# Side-chain replacements in a minibinder against a Shewanella DUF2057 protein

An exposed β-strand poses a particular chemical problem: a partner must displace water from its backbone groups and replace the lost hydrogen bonds, while accommodating the neighboring side chains. Here such a strand lies near an aromatic ring and several acidic residues. The target is a DUF2057 domain-containing protein from Shewanella, possibly represented by a single domain, and the binder has 63 residues. All structures and binding effects below come from computation, not from experiment.

Target sequence: MYRGILLAIGLVASGVSLADDFQVSSQITLQDELLGTPTLLVNQAQAEYVMLGEQYRFSVNVTQHNEAQVLVDFSLSGKGYDTQSQVLIDLDKAVVLDFDDQQFRFLINKVSG

Starting binder sequence: MEKLIAKFRYRFETENGFIDVEVFLYEKDGEKFYKAKFPDGREYELPAGGLRKRLKEIIKELQ

Predicted starting complex, target first:
Amino acid sequence: MYRGILLAIGLVASGVSLADDFQVSSQITLQDELLGTPTLLVNQAQAEYVMLGEQYRFSVNVTQHNEAQVLVDFSLSGKGYDTQSQVLIDLDKAVVLDFDDQQFRFLINKVSG
Amino acid sequence: MEKLIAKFRYRFETENGFIDVEVFLYEKDGEKFYKAKFPDGREYELPAGGLRKRLKEIIKELQ
């Protein structure tokens, strides 16, 4: 019953309330298969990473670009993938980035200290 | 008219070391396409889908 309602699993940084700069809520799909839905709390310009299953590493680095936008530097590596990307996205707005056989959905919020 | 959405860098390991391919994702009129720039200056415009496979094929031909 519960498996059919919501498949938003993969929170890695949950349970700790720190004075971080950003919350990165993400959904990562490879070849139409959901790899995970990690949520990371990150500091300005400090890369953080999480494993997706045993085979993939997702890394993200967020830098404030202006009042409403952030520069997101992220990567996905493992099982023959070694992809790195930079994208400028709006805060507080869900963005879907489709890249070949990879899909990244991001929602980035600024966290008040 | 075309809007740059993202810049990606693929790294491919070959017998002679690594080859980094810069890939630019564009959107025009709701359709997405890629431009790939190789270290030797060659550029390719590629449609959505199968990008990694096509890039590997190009790399083999450059070897």
């Amino acid at each position: 019953m519960y498996r059919g309602i919501l498949l938003a699993i993969g929170l890695v940084a949950s349970g700790v309330s720190l004075a971080d700069d950003f919350q990165v809520s993400s959904q990562i799909t490879l070849q139409d298969e959901l790899l995970g839905t990690p949520t990371l709390l990150v500091n300005q310009a400090q890369a953080e990473y999480v494993m997706l299953g045993e085979q993939y590493r997702f890394s993200v680095n967020v830098t404030q670009h202006n009042e409403a936008q952030v520069l997101v530097d992220f990567s996905l590596s493992g099982k023959g993938y070694d992809t790195q990307s930079q994208v400028l996205i709006d805060l507080d707005k869900a963005v879907v980035l489709d890249f070949d056989d990879q899909q990244f959905r991001f929602l980035i919020n600024k966290v008040s200290g | 008219m075309e809007k740059l959405i993202a810049k990606f860098r693929y790294r491919f390991e070959t017998e002679n070391g690594f080859i980094d391919v810069e890939v630019f994702l564009y959107e025009k009129d709701g359709e997405k396409f890629y431009k790939a720039k190789f270290p030797d200056g060659r550029e390719y415009e590629l449609p959505a889908g199968g990008l990694r496979k096509r890039l590997k094929e190009i790399i083999k031909e450059l070897q």

The binder's first strand initially runs alongside target residues Asp82 to Ser85, and the start of its helix meets target Asp100. Every replacement is in the binder, and each design is compared with the parent sequence, the best obtained up to that point.

## 1. p.Lys7Arg, p.Ala48Pro, p.Lys56Leu

The backbone of Lys7 hydrogen-bonds to target Ser85, while loop residue Ala48 and helix residue Lys56 have no persistent target contact. Computed binding goes down. The design cannot be placed reliably on the target, and no single replacement can be blamed.

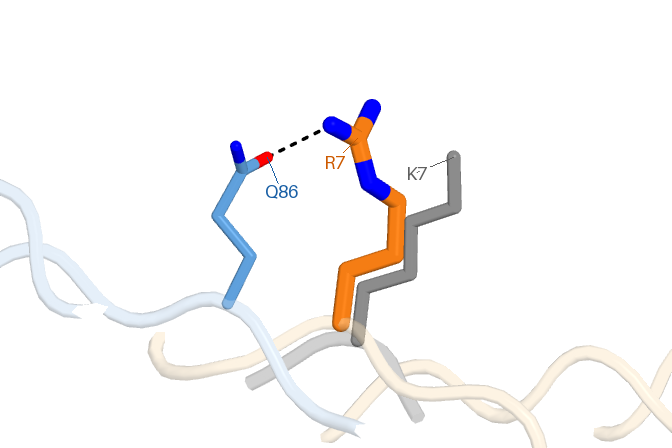
p.Lys7Arg near target Gln86, with the old side chain gray, the new one orange and target residues blue. These views use one predicted model apiece and draw its polar contacts as dashes; only those that persist from model to model count as bonds in the text.

## 2. p.Arg52Ile

Early in the helix, Arg52 hydrogen-bonds to the backbone of target Gly80, lies against Tyr81 and bonds through its own backbone to Asp100. The replacement is computed to be unfavorable, and the binding mode becomes uncertain. Isoleucine lacks arginine's reach and side-chain donors, which probably costs the Gly80 bond.

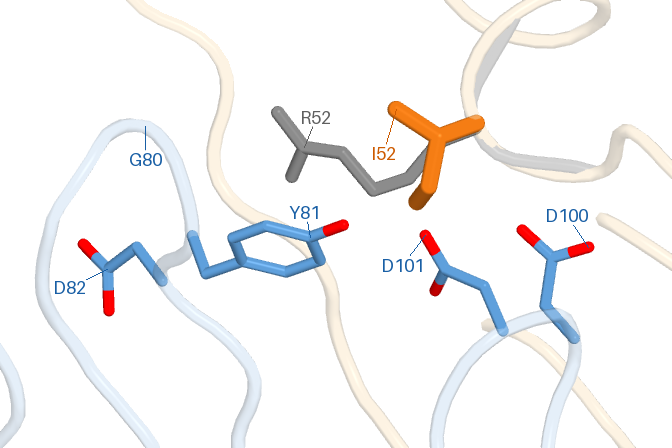
p.Arg52Ile overlaid on the parent pose, near target Gly80, Tyr81 and Asp100.

## 3. p.Gly49Arg, p.Gly50Ser, p.Leu51Asp, p.Arg52Ile

Gly49 grazes target Asp100, the backbones of residues 50 to 52 bond to it, and Leu51 also touches Phe99. Arg52 reaches target Gly80 and Tyr81. Computed binding goes down, with no dependable pose. Ile52 is already unfavorable alone, and Asp51 may add repulsion from target Asp100.

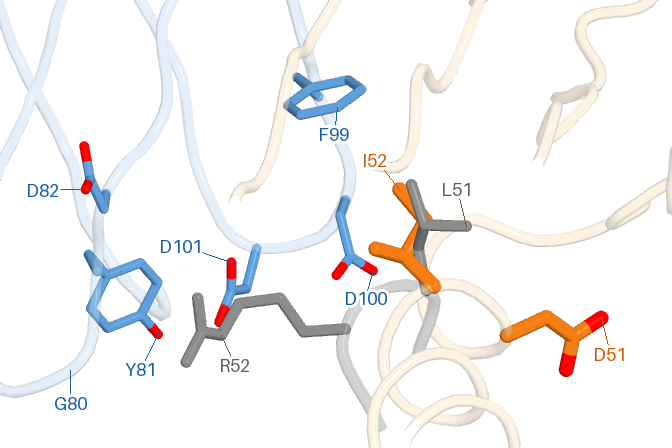
p.Arg52Ile and p.Leu51Asp overlaid on the parent pose, near target Tyr81, Phe99 and Asp100.

## 4. p.Phe8Leu, p.Tyr10Asn, p.Leu25His

Phe8 rests against target Thr83, Ser85 and Phe99. Tyr10 touches Phe99 and hydrogen-bonds to Gln102, while second-strand Leu25 skims Asp98. The set is computed to be unfavorable and yields no clear complex. Smaller or more polar side chains may leave target Phe99 poorly covered.

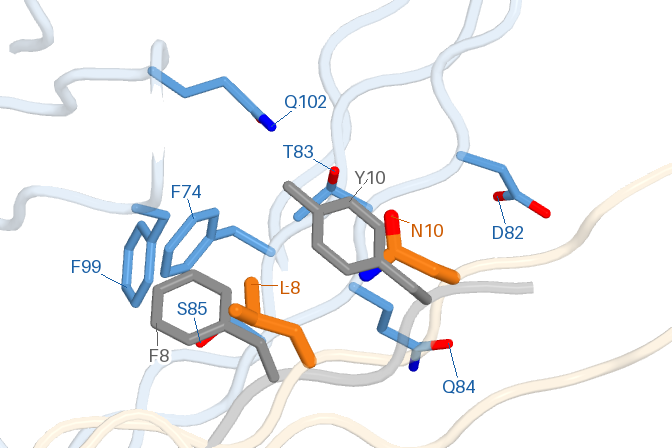
p.Phe8Leu and p.Tyr10Asn near target Thr83, Ser85, Phe99 and Gln102.

## 5. p.Arg52Phe

An aromatic ring replaces the arginine that contacts target Gly80, Tyr81 and Asp100. Computed binding goes down, and the placement is unresolved. Phenylalanine could in principle stack with Tyr81, but like isoleucine it has no side-chain donor for Gly80 and no positive charge for this acidic neighborhood.

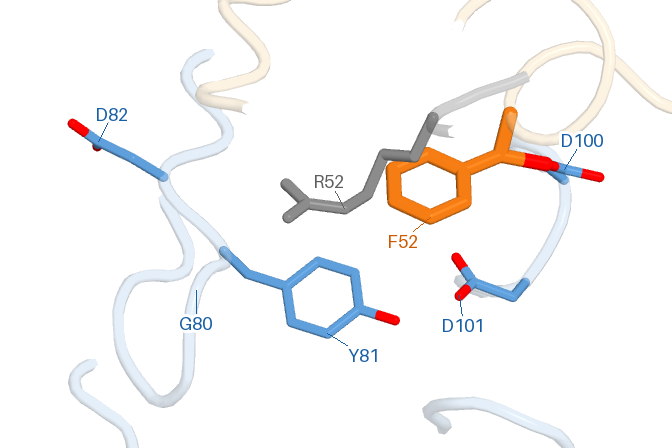
p.Arg52Phe near target Gly80, Tyr81 and Asp100.

## 6. p.Phe8Trp, p.Tyr10Glu, p.Arg11Lys, p.Leu51Lys

Phe8, Tyr10 and Leu51 all touch target Phe99, and Arg11 pairs its backbone with Asp82. This combination is computed to be unfavorable, without a trustworthy pose. Added bulk at position 8 and two charges beside the target's ring are plausible causes.

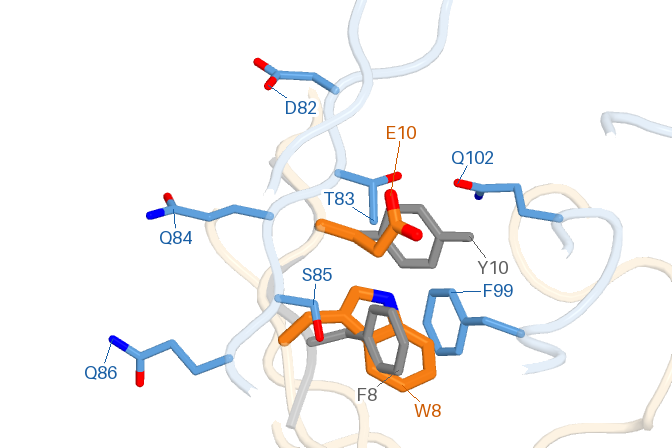
p.Phe8Trp and p.Tyr10Glu overlaid on the parent pose, near target Thr83, Ser85 and Phe99.

## 7. p.Lys7Arg, p.Phe8Met, p.Lys35Arg

Lys7 bonds to target Ser85, Phe8 covers Thr83, Ser85 and Phe99, and third-strand Lys35 has no lasting contact. Computed binding goes up sharply, and this becomes the parent sequence. Arg7 now pairs backbone to backbone with target Gln86, Met8 keeps the Ser85 and Phe99 contacts, and Arg35 stays off the interface. Flexible methionine may let the strands settle together, although its contribution is not isolated.

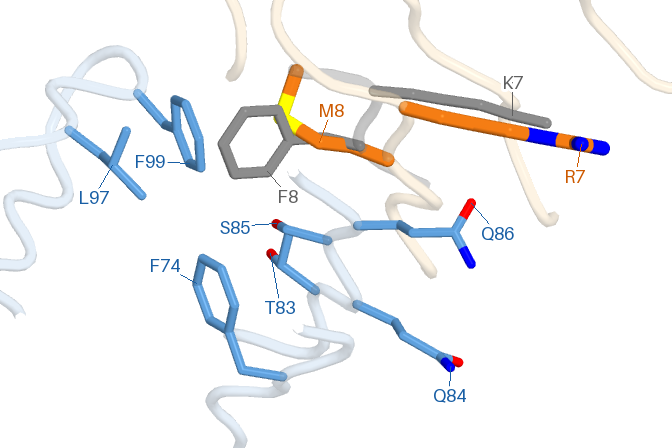
p.Phe8Met and p.Lys7Arg near target Ser85, Gln86 and Phe99.

## 8. p.Ala48Pro

Ala48, in the loop before the helix, makes no regular target contact. The replacement is computed to be favorable and is carried forward. Pro48 does not engage the target either, but binder Met8 gains target Thr83, Tyr10 gains Phe99, and Arg7 switches from Gln86 to Ser85. Binder residues 50 and 52 lose their backbone bonds to Asp100. Proline may stiffen the loop, a benefit possibly masked by the accompanying replacements in design 1.

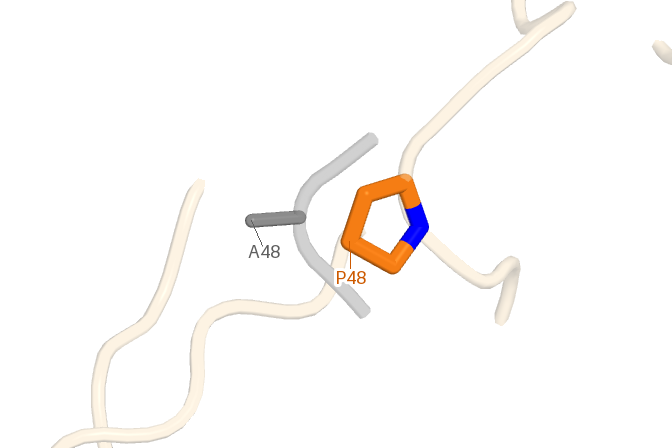
p.Ala48Pro, with no target residue close enough to draw.

## 9. p.Tyr10Arg, p.Ile19Val, p.Arg35Lys, p.Gly49Lys

Tyr10 lies against target Thr83 and Phe99, and the Gly49 backbone now bonds to Asp100. Ile19 and Arg35 make no sustained contact. Computed binding goes down steeply. Arg10 keeps Thr83 and forms a salt bridge with target Asp101, but Lys49 only brushes Asp100, which binder Gly50 bonds to instead. The loop may need glycine's backbone freedom at position 49, though the other replacements could contribute.

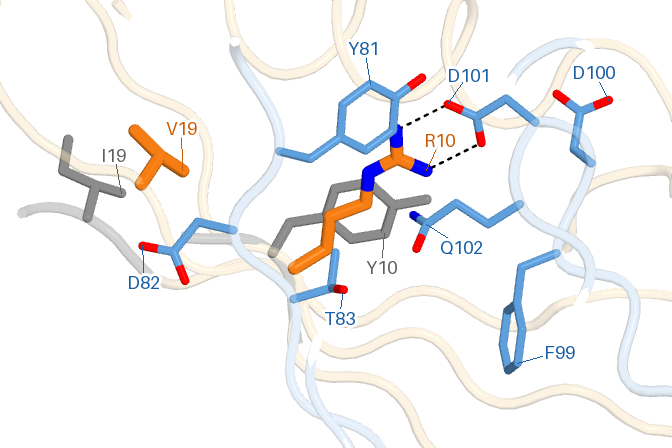
p.Tyr10Arg and p.Ile19Val, with target Thr83, Phe99 and Asp101.

## 10. p.Gly50Glu

Gly50 has only marginal contact with target Asp100. The replacement is computed to be strongly unfavorable. The backbones of Glu50 and Arg52 both gain bonds to Asp100, but binder Met8 loses target Thr83 and Tyr10 loses Phe99. Repulsion between the new carboxylate and target Asp100 and Asp101 likely outweighs the added bonds.

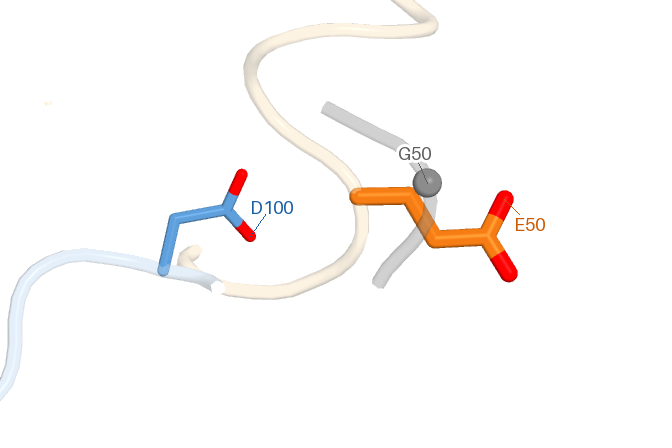
p.Gly50Glu beside target Asp100.

## 11. p.Arg9Tyr, p.Arg11Tyr, p.Tyr34Phe, p.Arg52Lys

Arg9 and Arg11 pair with the backbones of target Gln84 and Asp82, and Arg9 also forms a salt bridge with Asp82. Tyr34 touches Phe99 and bonds to the Asp100 backbone, while Arg52 holds Gly80 and Tyr81. Computed binding goes down greatly, leaving no credible pose. Removing the salt bridge, the Tyr34 hydroxyl and the guanidinium at position 52 probably strips away too many polar interactions.

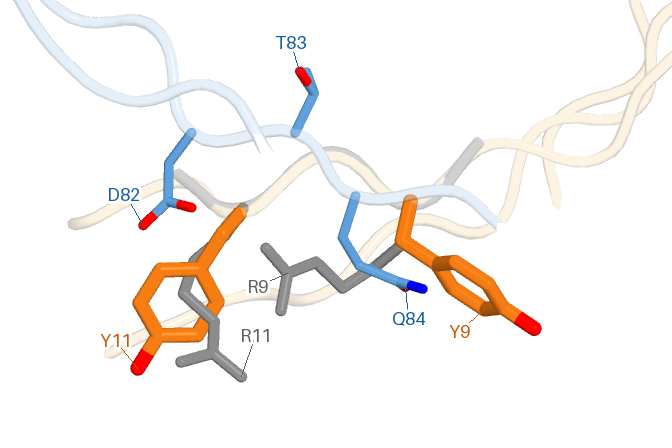
p.Arg9Tyr and p.Arg11Tyr overlaid on the parent pose, near target Asp82, Thr83 and Gln84.

## 12. p.Met8Phe, p.Tyr10Leu, p.Leu51Ser, p.Arg52Ile

Met8 and Tyr10 share target Thr83 and Phe99, Leu51 meets Asp100, and Arg52 meets Gly80 and Tyr81. The set is computed to be highly unfavorable, and its docking is indeterminate. It reverses part of design 7 and repeats the unfavorable Ile52, so it says little about Leu10 or Ser51.

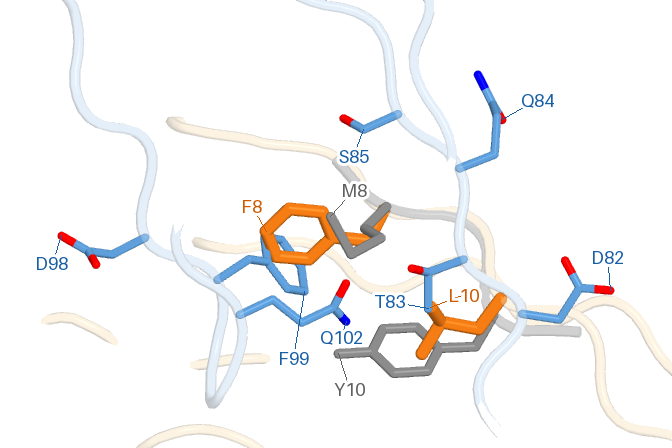
p.Met8Phe and p.Tyr10Leu overlaid on the parent pose, near target Thr83, Ser85 and Phe99.

## 13. p.Met8Asn, p.Arg9Glu, p.Arg11Ile, p.Leu25Phe

Met8 and Leu25 both contact target Phe99, while Arg9 and Arg11 engage Asp82. Computed binding goes down by a wide margin, and no reliable arrangement emerges. Glu9 would turn a salt bridge into repulsion, and polar Asn8 is probably a poor neighbor for the target's ring.

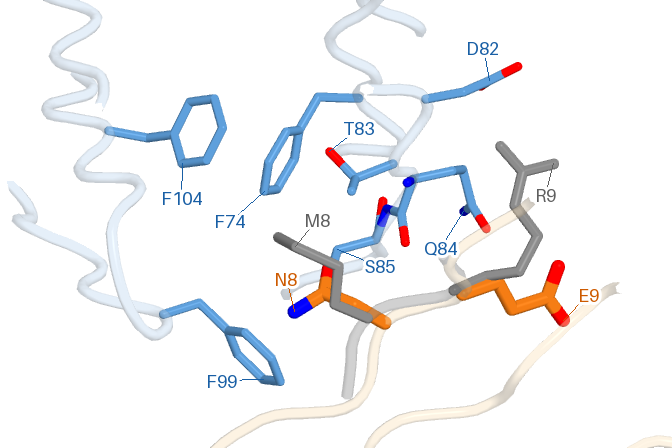
p.Met8Asn and p.Arg9Glu overlaid on the parent pose, near target Asp82, Ser85 and Phe99.

## 14. p.Tyr10Phe, p.Glu13Pro, p.Gly49Ser, p.Arg52Tyr

Tyr10 touches target Thr83 and Phe99, Gly49 bonds to Asp100, and Arg52 contacts Gly80 and Tyr81. First-strand Glu13 has no stable partner on the target. These replacements are computed to be very unfavorable, with the pose in doubt. Besides the loss of Arg52 and Gly49, proline may distort the pairing strand.

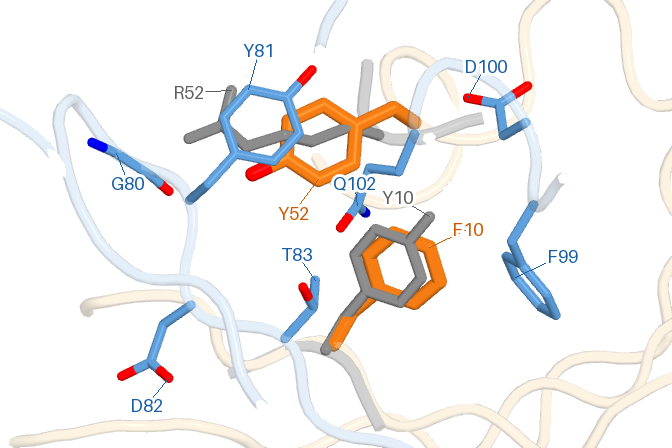
p.Arg52Tyr and p.Tyr10Phe overlaid on the parent pose, near target Gly80, Tyr81 and Phe99.

## 15. p.Ile19Val

Ile19, on the second strand, makes no consistent target contact. Computed binding goes down. Val19 also stays clear of the target, but the contact shifts of design 8 are reversed. The contacts alone do not explain the loss; the missing carbon may loosen the binder's own packing. This replacement may therefore account for part of the drop in design 9.

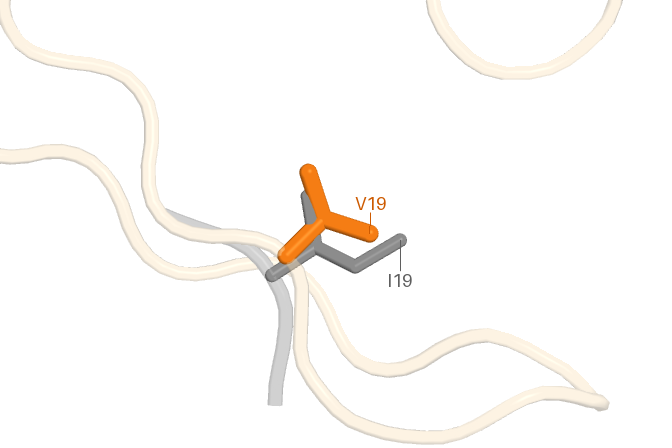
p.Ile19Val, with no target residue within drawing range.

## 16. p.Tyr10Arg, p.Glu22Asn, p.Gly50Arg, p.Lys53Glu

Tyr10 sits against target Thr83 and Phe99, and Gly50 grazes Asp100. Second-strand Glu22 and helix residue Lys53 lie outside the interface. The combination is computed to be favorable and becomes the parent sequence.

Arg10 again touches target Thr83 and forms a salt bridge with Asp101. The Arg50 backbone bonds to Asp100, binder Tyr34 gains a bond to it too, and Arg7 returns to Gln86. Asn22 and Glu53 remain uninvolved. Glu50 made the same backbone bond in design 10, which suggests that charge matters here, although no replacement in this set is tested alone.

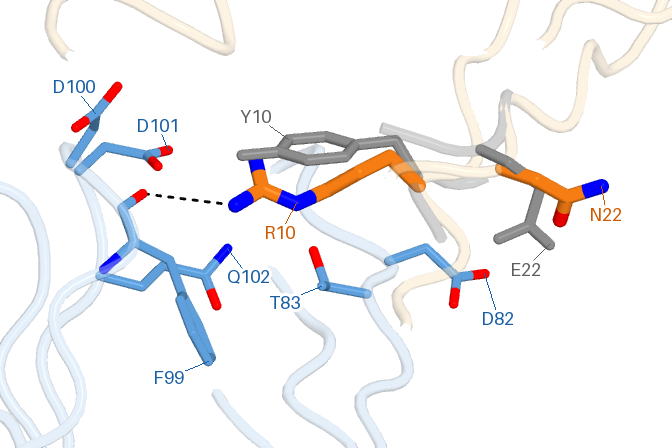
p.Tyr10Arg and p.Glu22Asn, with target Thr83, Phe99 and Asp101.

## 17. p.Phe24Tyr

Phe24 lies on the second strand without a steady hold on the target. Computed binding is essentially unchanged, and the parent sequence is retained. Tyr24 makes no contact either, so its hydroxyl appears to be merely tolerated.

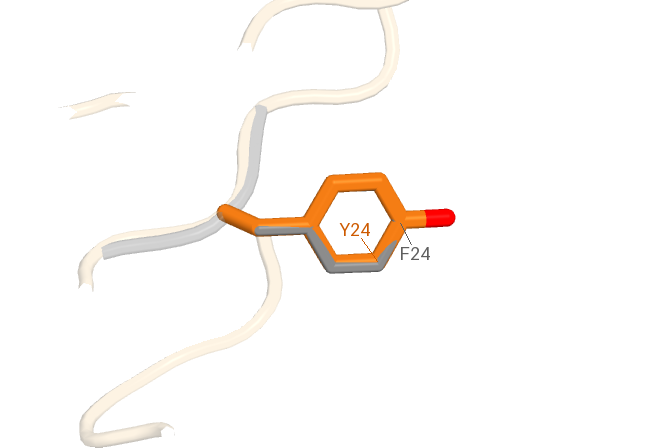
p.Phe24Tyr, with no target residue near enough to appear.

## The resulting binder and what the target favors

Design 16 is the best overall, combining the replacements of designs 7, 8 and 16. Its computed binding is far above that of the starting binder, and its interface is predicted with confidence.

Final binder sequence: MEKLIARMRRRFETENGFIDVNVFLYEKDGEKFYRAKFPDGREYELPPGRLRERLKEIIKELQ

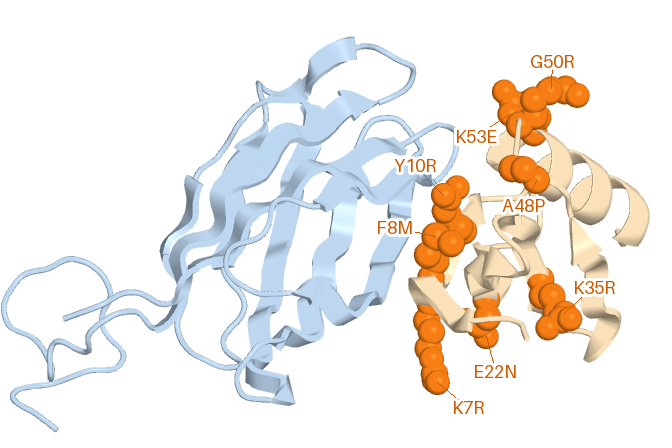
The final complex, with the target pale blue, the binder pale orange and side chains that differ from the start as orange spheres.

The predictions favor a binder strand whose positions 7, 9 and 11 pair with the backbones of target Gln86, Gln84 and Asp82. Target Phe99 is covered by nonpolar binder residues Ala6, Met8 and Leu25, with methionine the best-supported choice at position 8. Arginines at binder positions 9 and 10 complement target Asp82 and Asp101.

Target Asp100 is held by binder Tyr34 and the backbone of Gly49, Arg50 and Leu51, while Arg52 reaches target Gly80 and Tyr81. Away from the interface, single replacements support Pro48 and Ile19. The clearest things to avoid are glutamate at position 50 and a nonpolar residue at position 52. Combined replacements also argue, less directly, against acids at positions 9, 10 and 51 and against giving up Gly49.